Mutations in a minibinder against a Nostocales DUF4262 protein

The target is a DUF4262 domain-containing protein from Nostocales.

Target sequence, possibly a single domain of the protein: MKDYVALLNDILKNVEGEPGWKVMGIAGDKENPGFAYTIGLYHNYKHPEIILFGLPIETALTLLNDVGDRVKGGEVIQPNVTYTDLVQKYPVIFKAIPNNDSDTREDLLGIAVRFYGHVSFPVLQFIWTDSKGKFPWESDCEMKTKLCQPLAWTE

Starting binder sequence: PRRVEKGDKKLGELERFGKVFTMYVDEDGIWYITIRDVDAPPDDYDAVEFDTQNEAFDWLSDEVFSAR

This is the structural model for those sequences.
């Protein structure tokens, strides 16, 4: 039995109060990597929501809250720009996720879809590298790092 | 019409848009949500039943996020 009412109260408190977003953590299973995403960055700051796959949930929560703090401070995260100040010693690139696949958005971002009442809100994927600084699209990126970061919306 | 019974388990409540939503499950495993205006008497509420907790959650999410 899940404490769903407490979850809804917590989302509303964080999104309508401080800090203006809530980071959702979703555990992985045998078939799917774990992931985390924000709810509220678009509502409060007109900034895309952020999704991150494949890192431990506590790490993902810390990273997405750090991005949220920068957005609250006025920063606009740009897709396809290399960021060297989010993960110590390693680059990060964000990729825009198309909003033209309702089923995928409902599956991954279900509570955000319910919060906004539609699937069309903008989303960026936070993409991280293996220990040698290789992104998942590079042929020599470790397979573990590639497989836990789906690029489902890159076409 | 669904009424709250002593054996029913209260799972939490949320106040939004001038209404109080309270989720329950009865001893037969039926999930339901009561909806009461905040200034209405305690026995003046509507109820909606669901086959699963996830269906109740989805309905409640839509109610408390919509009509903002």
């Amino acid at each position: 039995m899940k404490d769903y009412v407490a979850l809804l109260n917590d989302i509303l408190k964080n999104v309508e109060g401080e800090p203006g977003w809530k980071v959702m953590g979703i555990a992985g299973d045998k078939e799917n990597p774990g992931f985390a995403y924000t709810i509220g960055l678009y509502h409060n700051y007109k900034h895309p929501e952020i999704i991150l796959f494949g890192l431990p949930i506590e790490t993902a929560l810390t990273l997405l809250n750090d991005v949220g703090d920068r957005v609250k401070g006025g920063e606009v995260i740009q897709p396809n720009v290399t960021y060297t100040d989010l993960v110590q010693k390693y680059p990060v690139i964000f990729k825009a996720i198309p909003n033209n696949d309702s089923d995928t958005r409902e599956d991954l971002l279900g509570i955000a879809v319910r919060f906004y009442g539609h699937v069309s809100f903008p989303v960026l994927q936070f993409i991280w590298t293996d220990s040698k600084g290789k992104f998942p699209w590079e042929s020599d990126c470790e397979m573990k790092t590639k497989l836990c970061q789906p690029l489902a919306w890159t076409e | 019409p669904r009424r709250v019974e002593k054996g029913d388990k209260k799972l939490g409540e949320l106040e939004r848009f001038g209404k109080v939503f309270t989720m329950y499950v009865d001893e037969d495993g039926i999930w339901y949500i009561t909806i009461r205006d905040v200034d209405a008497p305690p026995d003046d509420y509507d109820a909606v039943e669901f086959d699963t907790q996830n269906e109740a959650f989805d309905w409640l999410s839509d109610e408390v996020f919509s009509a903002r």

All structures and outcomes described here come from computed predictions of the interface, not from measurements of binding.

1. Leu14Ile changes a residue on the binder's first strand that rests against target Leu8, Asn9 and Leu12. The mutation is predicted to be advantageous, and the result becomes the working design. Isoleucine keeps target Leu8 and Asn9 and trades Leu12 for Val5. Its branched shape, generally well suited to strands, may fit this side of the target helix better.

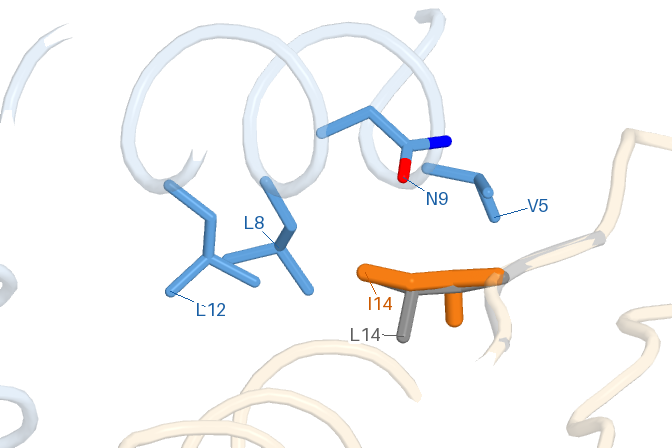
Leu14Ile beside target Val5, Leu8, Asn9 and Leu12, with the old side chain gray, the new one orange and target residues blue. Only one of the repeated predictions is pictured each time, with dashes for its possible hydrogen bonds; the text follows the consensus of the predictions, so the two can differ.

2. Ile14Ser and Ser66Thr alter the isoleucine lying on target Val5, Leu8 and Asn9, and a loop serine that grazes target Glu16 and His43. A much weaker binder is expected, and neither mutation is kept. Binder Ser14 hydrogen-bonds to target Asn9 and Thr66 to target Glu16, while binder Phe65 loses target Ile111. The new bonds probably cannot repay the lost hydrophobic packing, although the two mutations are not tested separately.

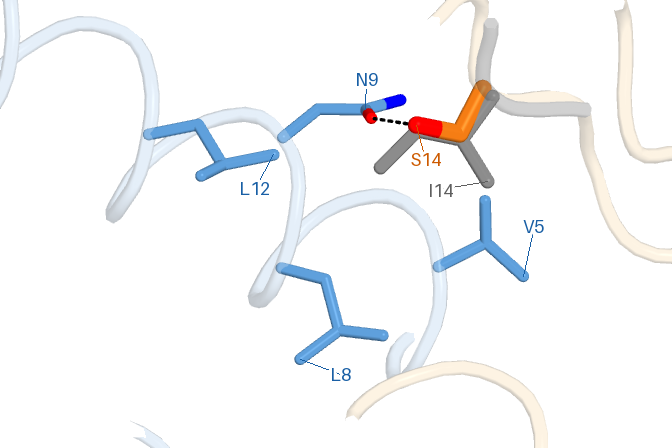
Ile14Ser with target Val5, Leu8, Asn9 and Leu12.

3. Val64Tyr puts an aromatic ring on the binder helix, where valine touches target Leu12. It is predicted to be severely damaging, so valine stays. The model gives no reliable placement from which to read new contacts, but tyrosine may simply be too large for the space.

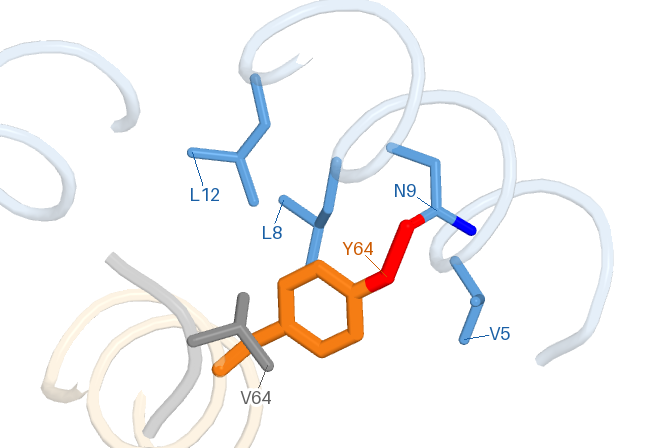
Val64Tyr with target Val5, Leu8, Asn9 and Leu12.

4. Met23Phe and Phe65Val come together. On the binder's second strand, Met23 touches target Val5, while Phe65, in the loop after the helix, sits among target Leu8, Ile11, Leu12, Ile111, Arg114 and Phe115. This design is expected to be a far weaker binder and is dropped. Neither new side chain can be placed with confidence. Losing the ring's broad contact is a plausible cause, though crowding at binder position 23 could contribute.

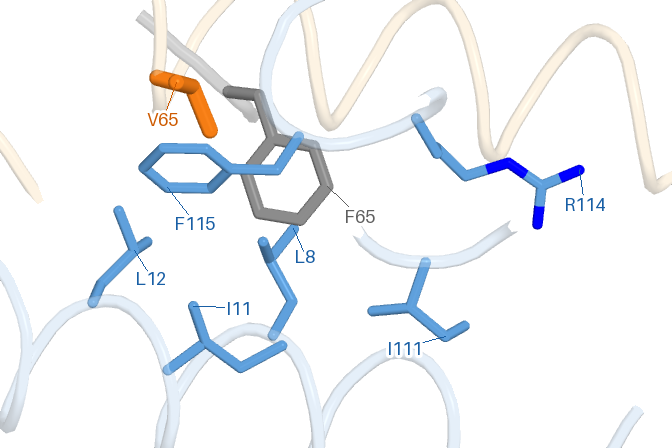
Phe65Val among target Leu8, Ile11, Leu12, Ile111, Arg114 and Phe115.

5. Asp62Leu replaces an aspartate on the binder helix that forms a salt bridge with target Arg114. The mutation is predicted to be tolerated, with no clear gain, and is not adopted. Leucine lies against the same arginine, while binder Asp58 loses its packing there. The new nonpolar contact may roughly offset what is given up.

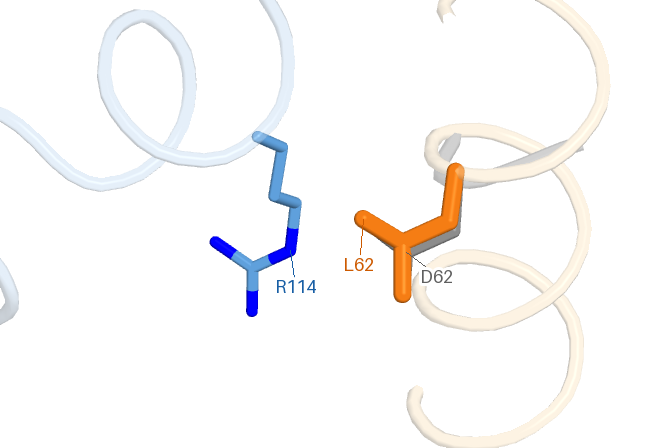
Asp62Leu next to target Arg114.

6. Val25Leu and Asn54Asp change a second-strand valine that only brushes target Met1 and a helix asparagine that hydrogen-bonds to target Tyr4. Together they are predicted to be advantageous, and both enter the working design. Each new residue keeps its predecessor's contact, and binder Gln53 gains packing against target Lys2. A carboxylate may accept the tyrosine's hydrogen bond more strongly, but neither mutation can be credited alone.

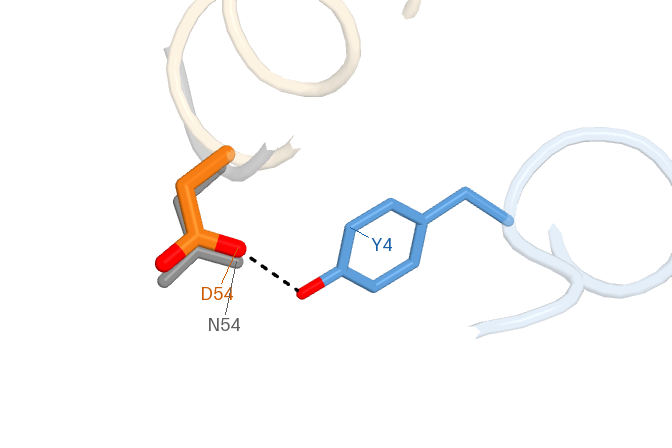
Asn54Asp next to target Tyr4.

7. Val64Leu lengthens the binder helix residue that meets target Leu12. The result is expected to be a weaker binder, and valine is retained. Leucine reaches target Leu8 as well as Leu12, so more contact is not automatically better. Taken with the tyrosine result, this suggests a position with little room beyond a valine.

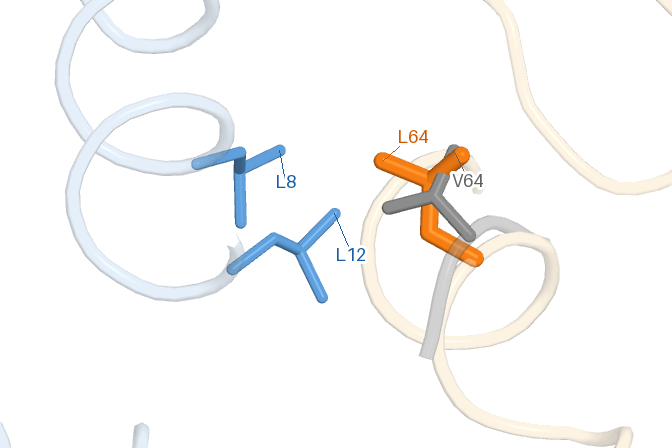
Val64Leu with target Leu8 and Leu12.

8. Phe65Ala removes the binder's loop ring from its place among target Leu8, Ile11, Leu12, Ile111, Arg114 and Phe115. Predicted to be highly damaging, the mutation is discarded. No dependable arrangement emerges for the alanine. A methyl group presumably cannot span the target's helical segments as the ring does, which also supports ring loss as an explanation for design 4.

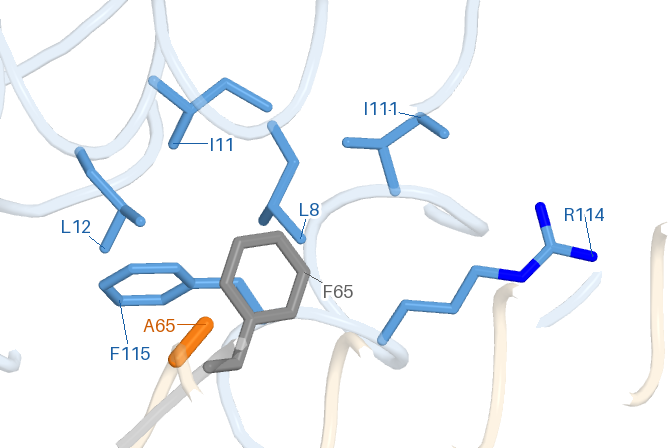
Phe65Ala among target Leu8, Ile11, Leu12, Ile111, Arg114 and Phe115.

9. Leu11Ile and Ala67Val affect a first-strand leucine resting on target Met1 and a loop alanine with no consistent target partner. A weaker binder is expected, so the working design stands. Binder Ile11 still touches target Met1, and Val67 finds no lasting partner either. The contacts do not explain the loss or show which mutation causes it.

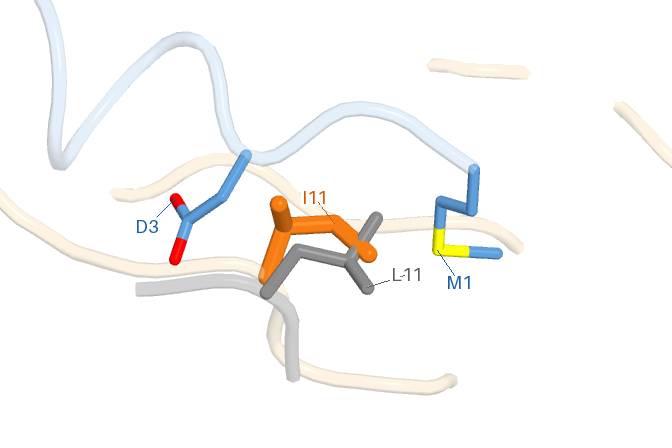
Leu11Ile with target Met1 and Asp3.

10. Arg16Glu reverses the charge of a binder first-strand residue that lies along target Leu12 and forms a salt bridge with target Glu16. The reversal is predicted to be strongly damaging and is rejected. The new glutamate still touches target Leu12 but brings its negative charge close to target Glu16. Attraction turning into repulsion is the likely reason.

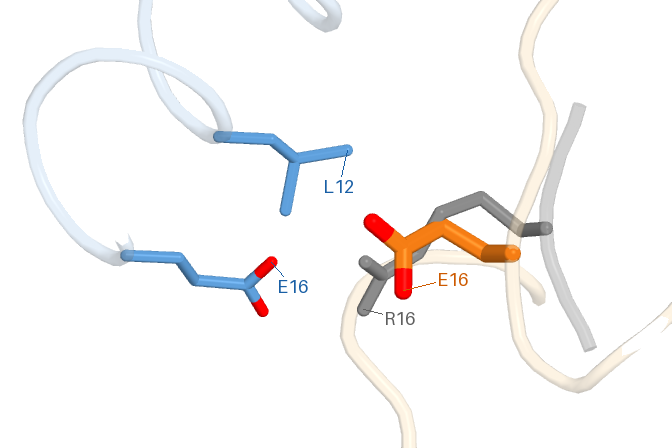
Binder Arg16Glu with target Leu12 and Glu16.

11. Leu60Val shortens a binder helix residue in contact with target Leu8, and Arg68Thr replaces the terminal arginine, which has no stable target contact in the working design. The pair is predicted to be damaging and is left out. Binder Val60 hardly reaches target Leu8, and Thr68 only skims target His43, Phe115 and Tyr116. Thinner packing on target Leu8 seems the likelier cause, though it is not isolated.

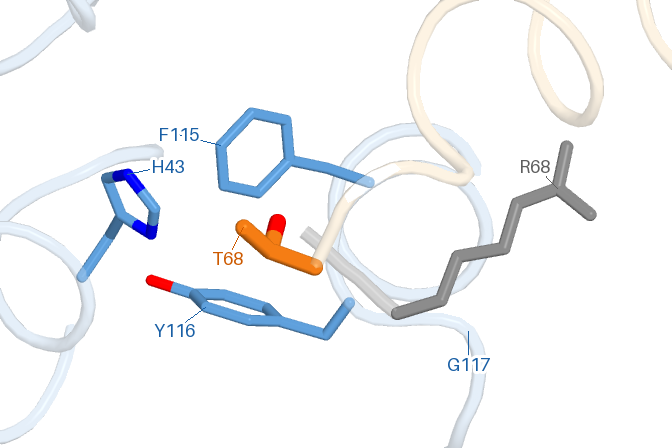
Arg68Thr near target His43, Phe115, Tyr116 and Gly117.

12. Gln53Glu and Ser61Val both lie on the binder helix. The glutamine hydrogen-bonds to the backbone of target Lys2 and touches Lys2 and Tyr4, while the serine touches target Leu8. This design is expected to be a weaker binder and is set aside. Binder Glu53 keeps only target Tyr4, and Val61 adds target Arg114. Binder Asp58 gains a backbone hydrogen bond with that arginine, while Phe65 loses target Ile11. Glutamate's lack of a side-chain donor may matter, as may valine nudging the nearby ring.

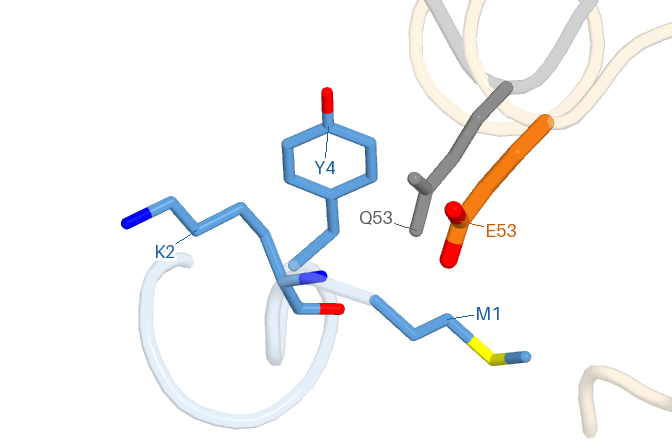
Gln53Glu with target Met1, Lys2 and Tyr4.

13. Lys9Ile and Asp58Ile replace a first-strand lysine lying on target Met1 and a helix aspartate that both packs and forms a salt bridge with target Arg114. A stronger binder is expected, and both mutations are carried forward. Binder Ile9 makes only glancing contact with target Met1, while Ile58 packs against target Arg114. That arginine's hydrocarbon stem may suit a nonpolar neighbor while binder Asp62 pairs with its charge, but either mutation could supply the gain.

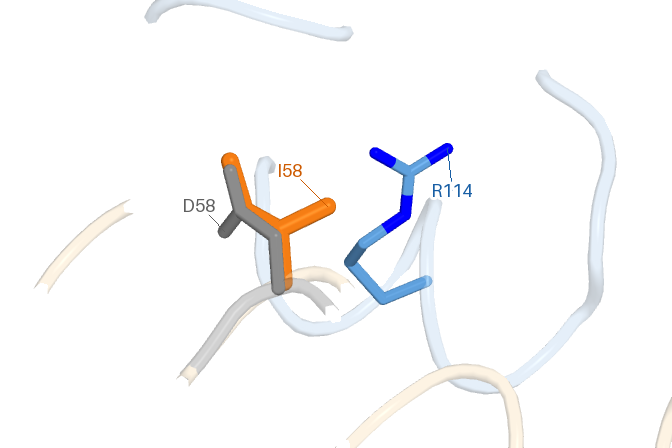
Asp58Ile next to target Arg114.

14. Phe57Met substitutes a flexible chain for the binder helix ring that contacts target Tyr4, Leu8 and Ile111. The effect is predicted to be very damaging, and phenylalanine remains. Methionine holds only target Tyr4, and binder Gln53 loses its hydrogen bond to target Lys2 along with its packing on Lys2 and Tyr4. The ring appears both to fill a hydrophobic patch and to seat this end of the helix.

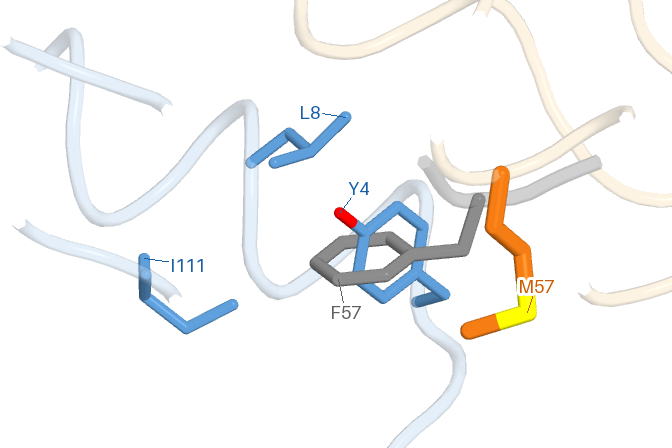
Phe57Met with target Tyr4, Leu8 and Ile111.

15. Ser61Ala removes the hydroxyl from a binder helix residue touching target Leu8. It is predicted to be tolerated, leaving the design about level, and serine is kept. Alanine contacts both target Leu8 and Arg114. The hydroxyl apparently contributes little, and either small side chain seems to fit.

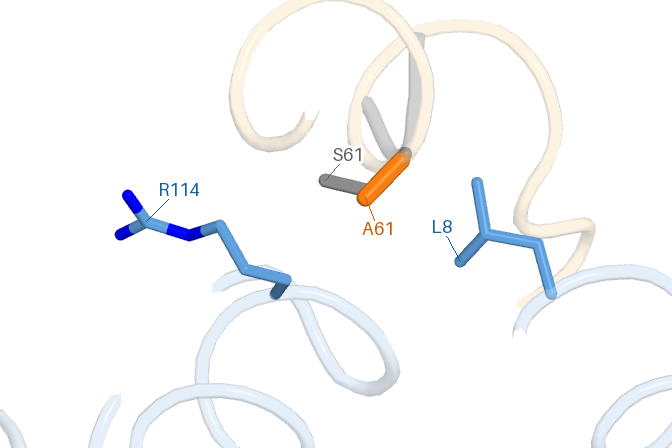
Ser61Ala with target Leu8 and Arg114.

16. Glu13Gln neutralizes a binder first-strand residue whose backbone hydrogen-bonds to target Asn9. The design is expected to be a weaker binder, so glutamate stays. The backbone bond persists, and the contacts offer no explanation. A longer-range effect of the lost charge is possible.

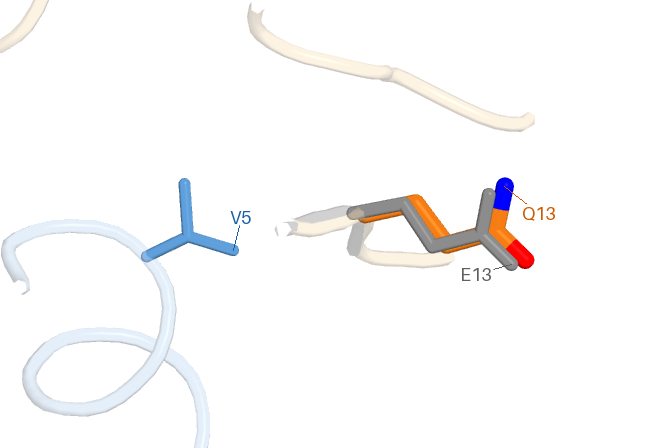
Glu13Gln near target Val5.

17. Arg2Lys, in the binder's opening loop, and Ile35Val, on its third strand, change residues that make no regular contact with the target. Both together are predicted to be tolerated, but bring no clear benefit and are not retained. Neither replacement engages the target, which probably explains why these conservative changes matter so little.

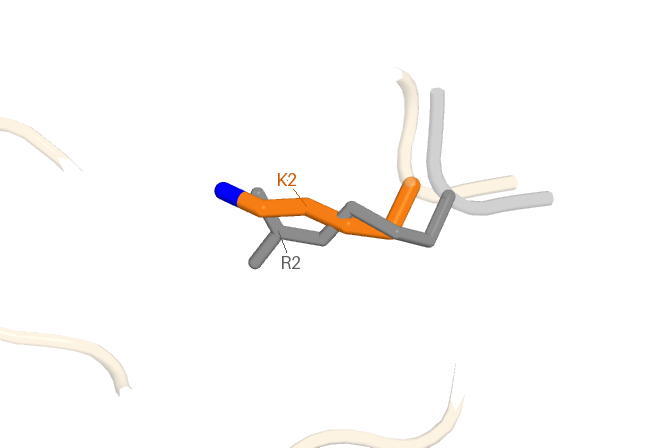
Arg2Lys, with no target residue near enough to be drawn.

18. Gln53Asp alters the binder helix residue that now touches target Met1, Lys2 and Tyr4 and hydrogen-bonds to the Lys2 backbone. This mutation is predicted to be damaging and is not taken up. Aspartate retains only target Tyr4, although binder Phe57 picks up target Leu7. Both acids tried here lose the backbone bond, which suggests that the neutral amide matters, and not just its reach.

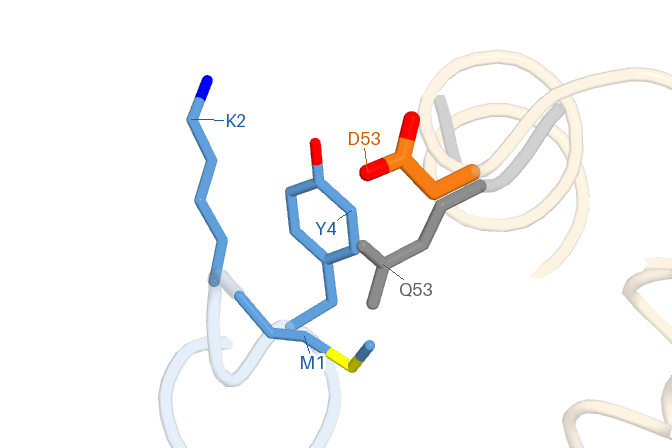
Gln53Asp with target Met1, Lys2 and Tyr4.

19. Phe65Tyr adds a hydroxyl to the binder's loop ring, which lies among target Leu8, Ile11, Leu12, Arg114 and Phe115. A much weaker binder is expected, and the working design is unchanged. Tyrosine keeps those neighbors and adds a hydrogen bond to the backbone of target Leu8, so lost contacts are not the explanation. Burying a polar group in a snug hydrophobic pocket may cost more than the bond returns.

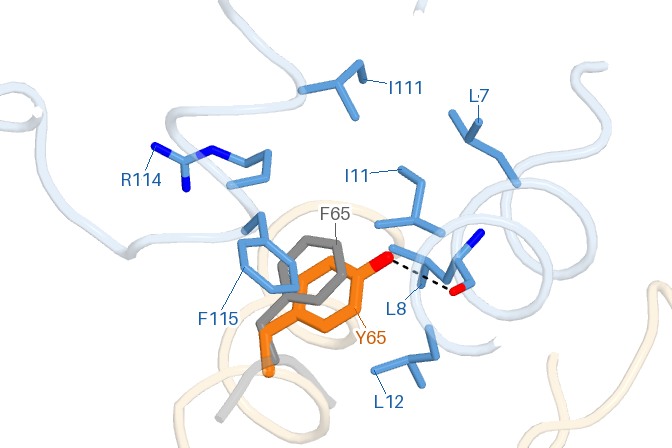
Phe65Tyr among target Leu7, Leu8, Ile11, Leu12, Ile111, Arg114 and Phe115.

The best overall is design 13, which carries Lys9Ile, Leu14Ile, Val25Leu, Asn54Asp and Asp58Ile. It is expected to be a far stronger binder than the starting design, and its interface is predicted with confidence.

Final binder sequence: PRRVEKGDIKLGEIERFGKVFTMYLDEDGIWYITIRDVDAPPDDYDAVEFDTQDEAFIWLSDEVFSAR

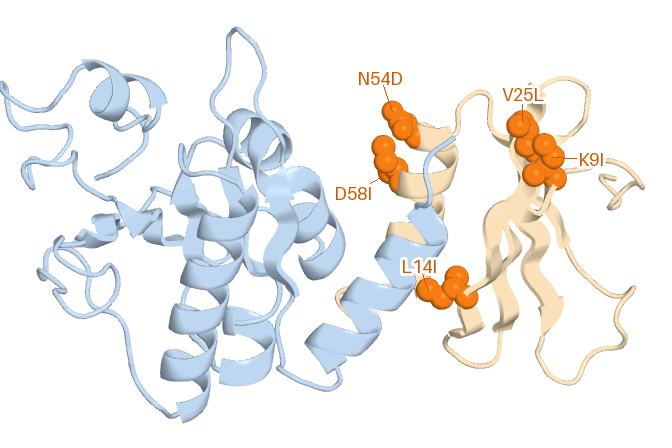
The final complex, with the target pale blue, the binder pale orange and side chains that differ from the start as orange spheres.

The predictions favor a binder that closely covers the target's hydrophobic helical surface around Leu8, Leu12, Ile111 and Phe115. Phenylalanines at binder positions 57 and 65 carry that interface, supported by isoleucine at 14, a compact valine at 64 and probably leucine at 60. Serine or alanine serves at 61.

Around this core, they favor binder Arg16 opposite target Glu16, an amide at binder position 53 for the backbone of target Lys2 and, for unclear reasons, binder Glu13. Target Arg114 accepts a mix of nonpolar and acidic partners at binder positions 58 and 62. Binder Ile58 and Ile9 are supported only as a pair, as are Asp54 and Leu25.

In the binder, the predictions argue against shrinking or hydroxylating the ring at 65, swapping the ring at 57 for a flexible chain, enlarging 64, placing an acid at 16 or 53 and, probably, putting a small polar residue at 14.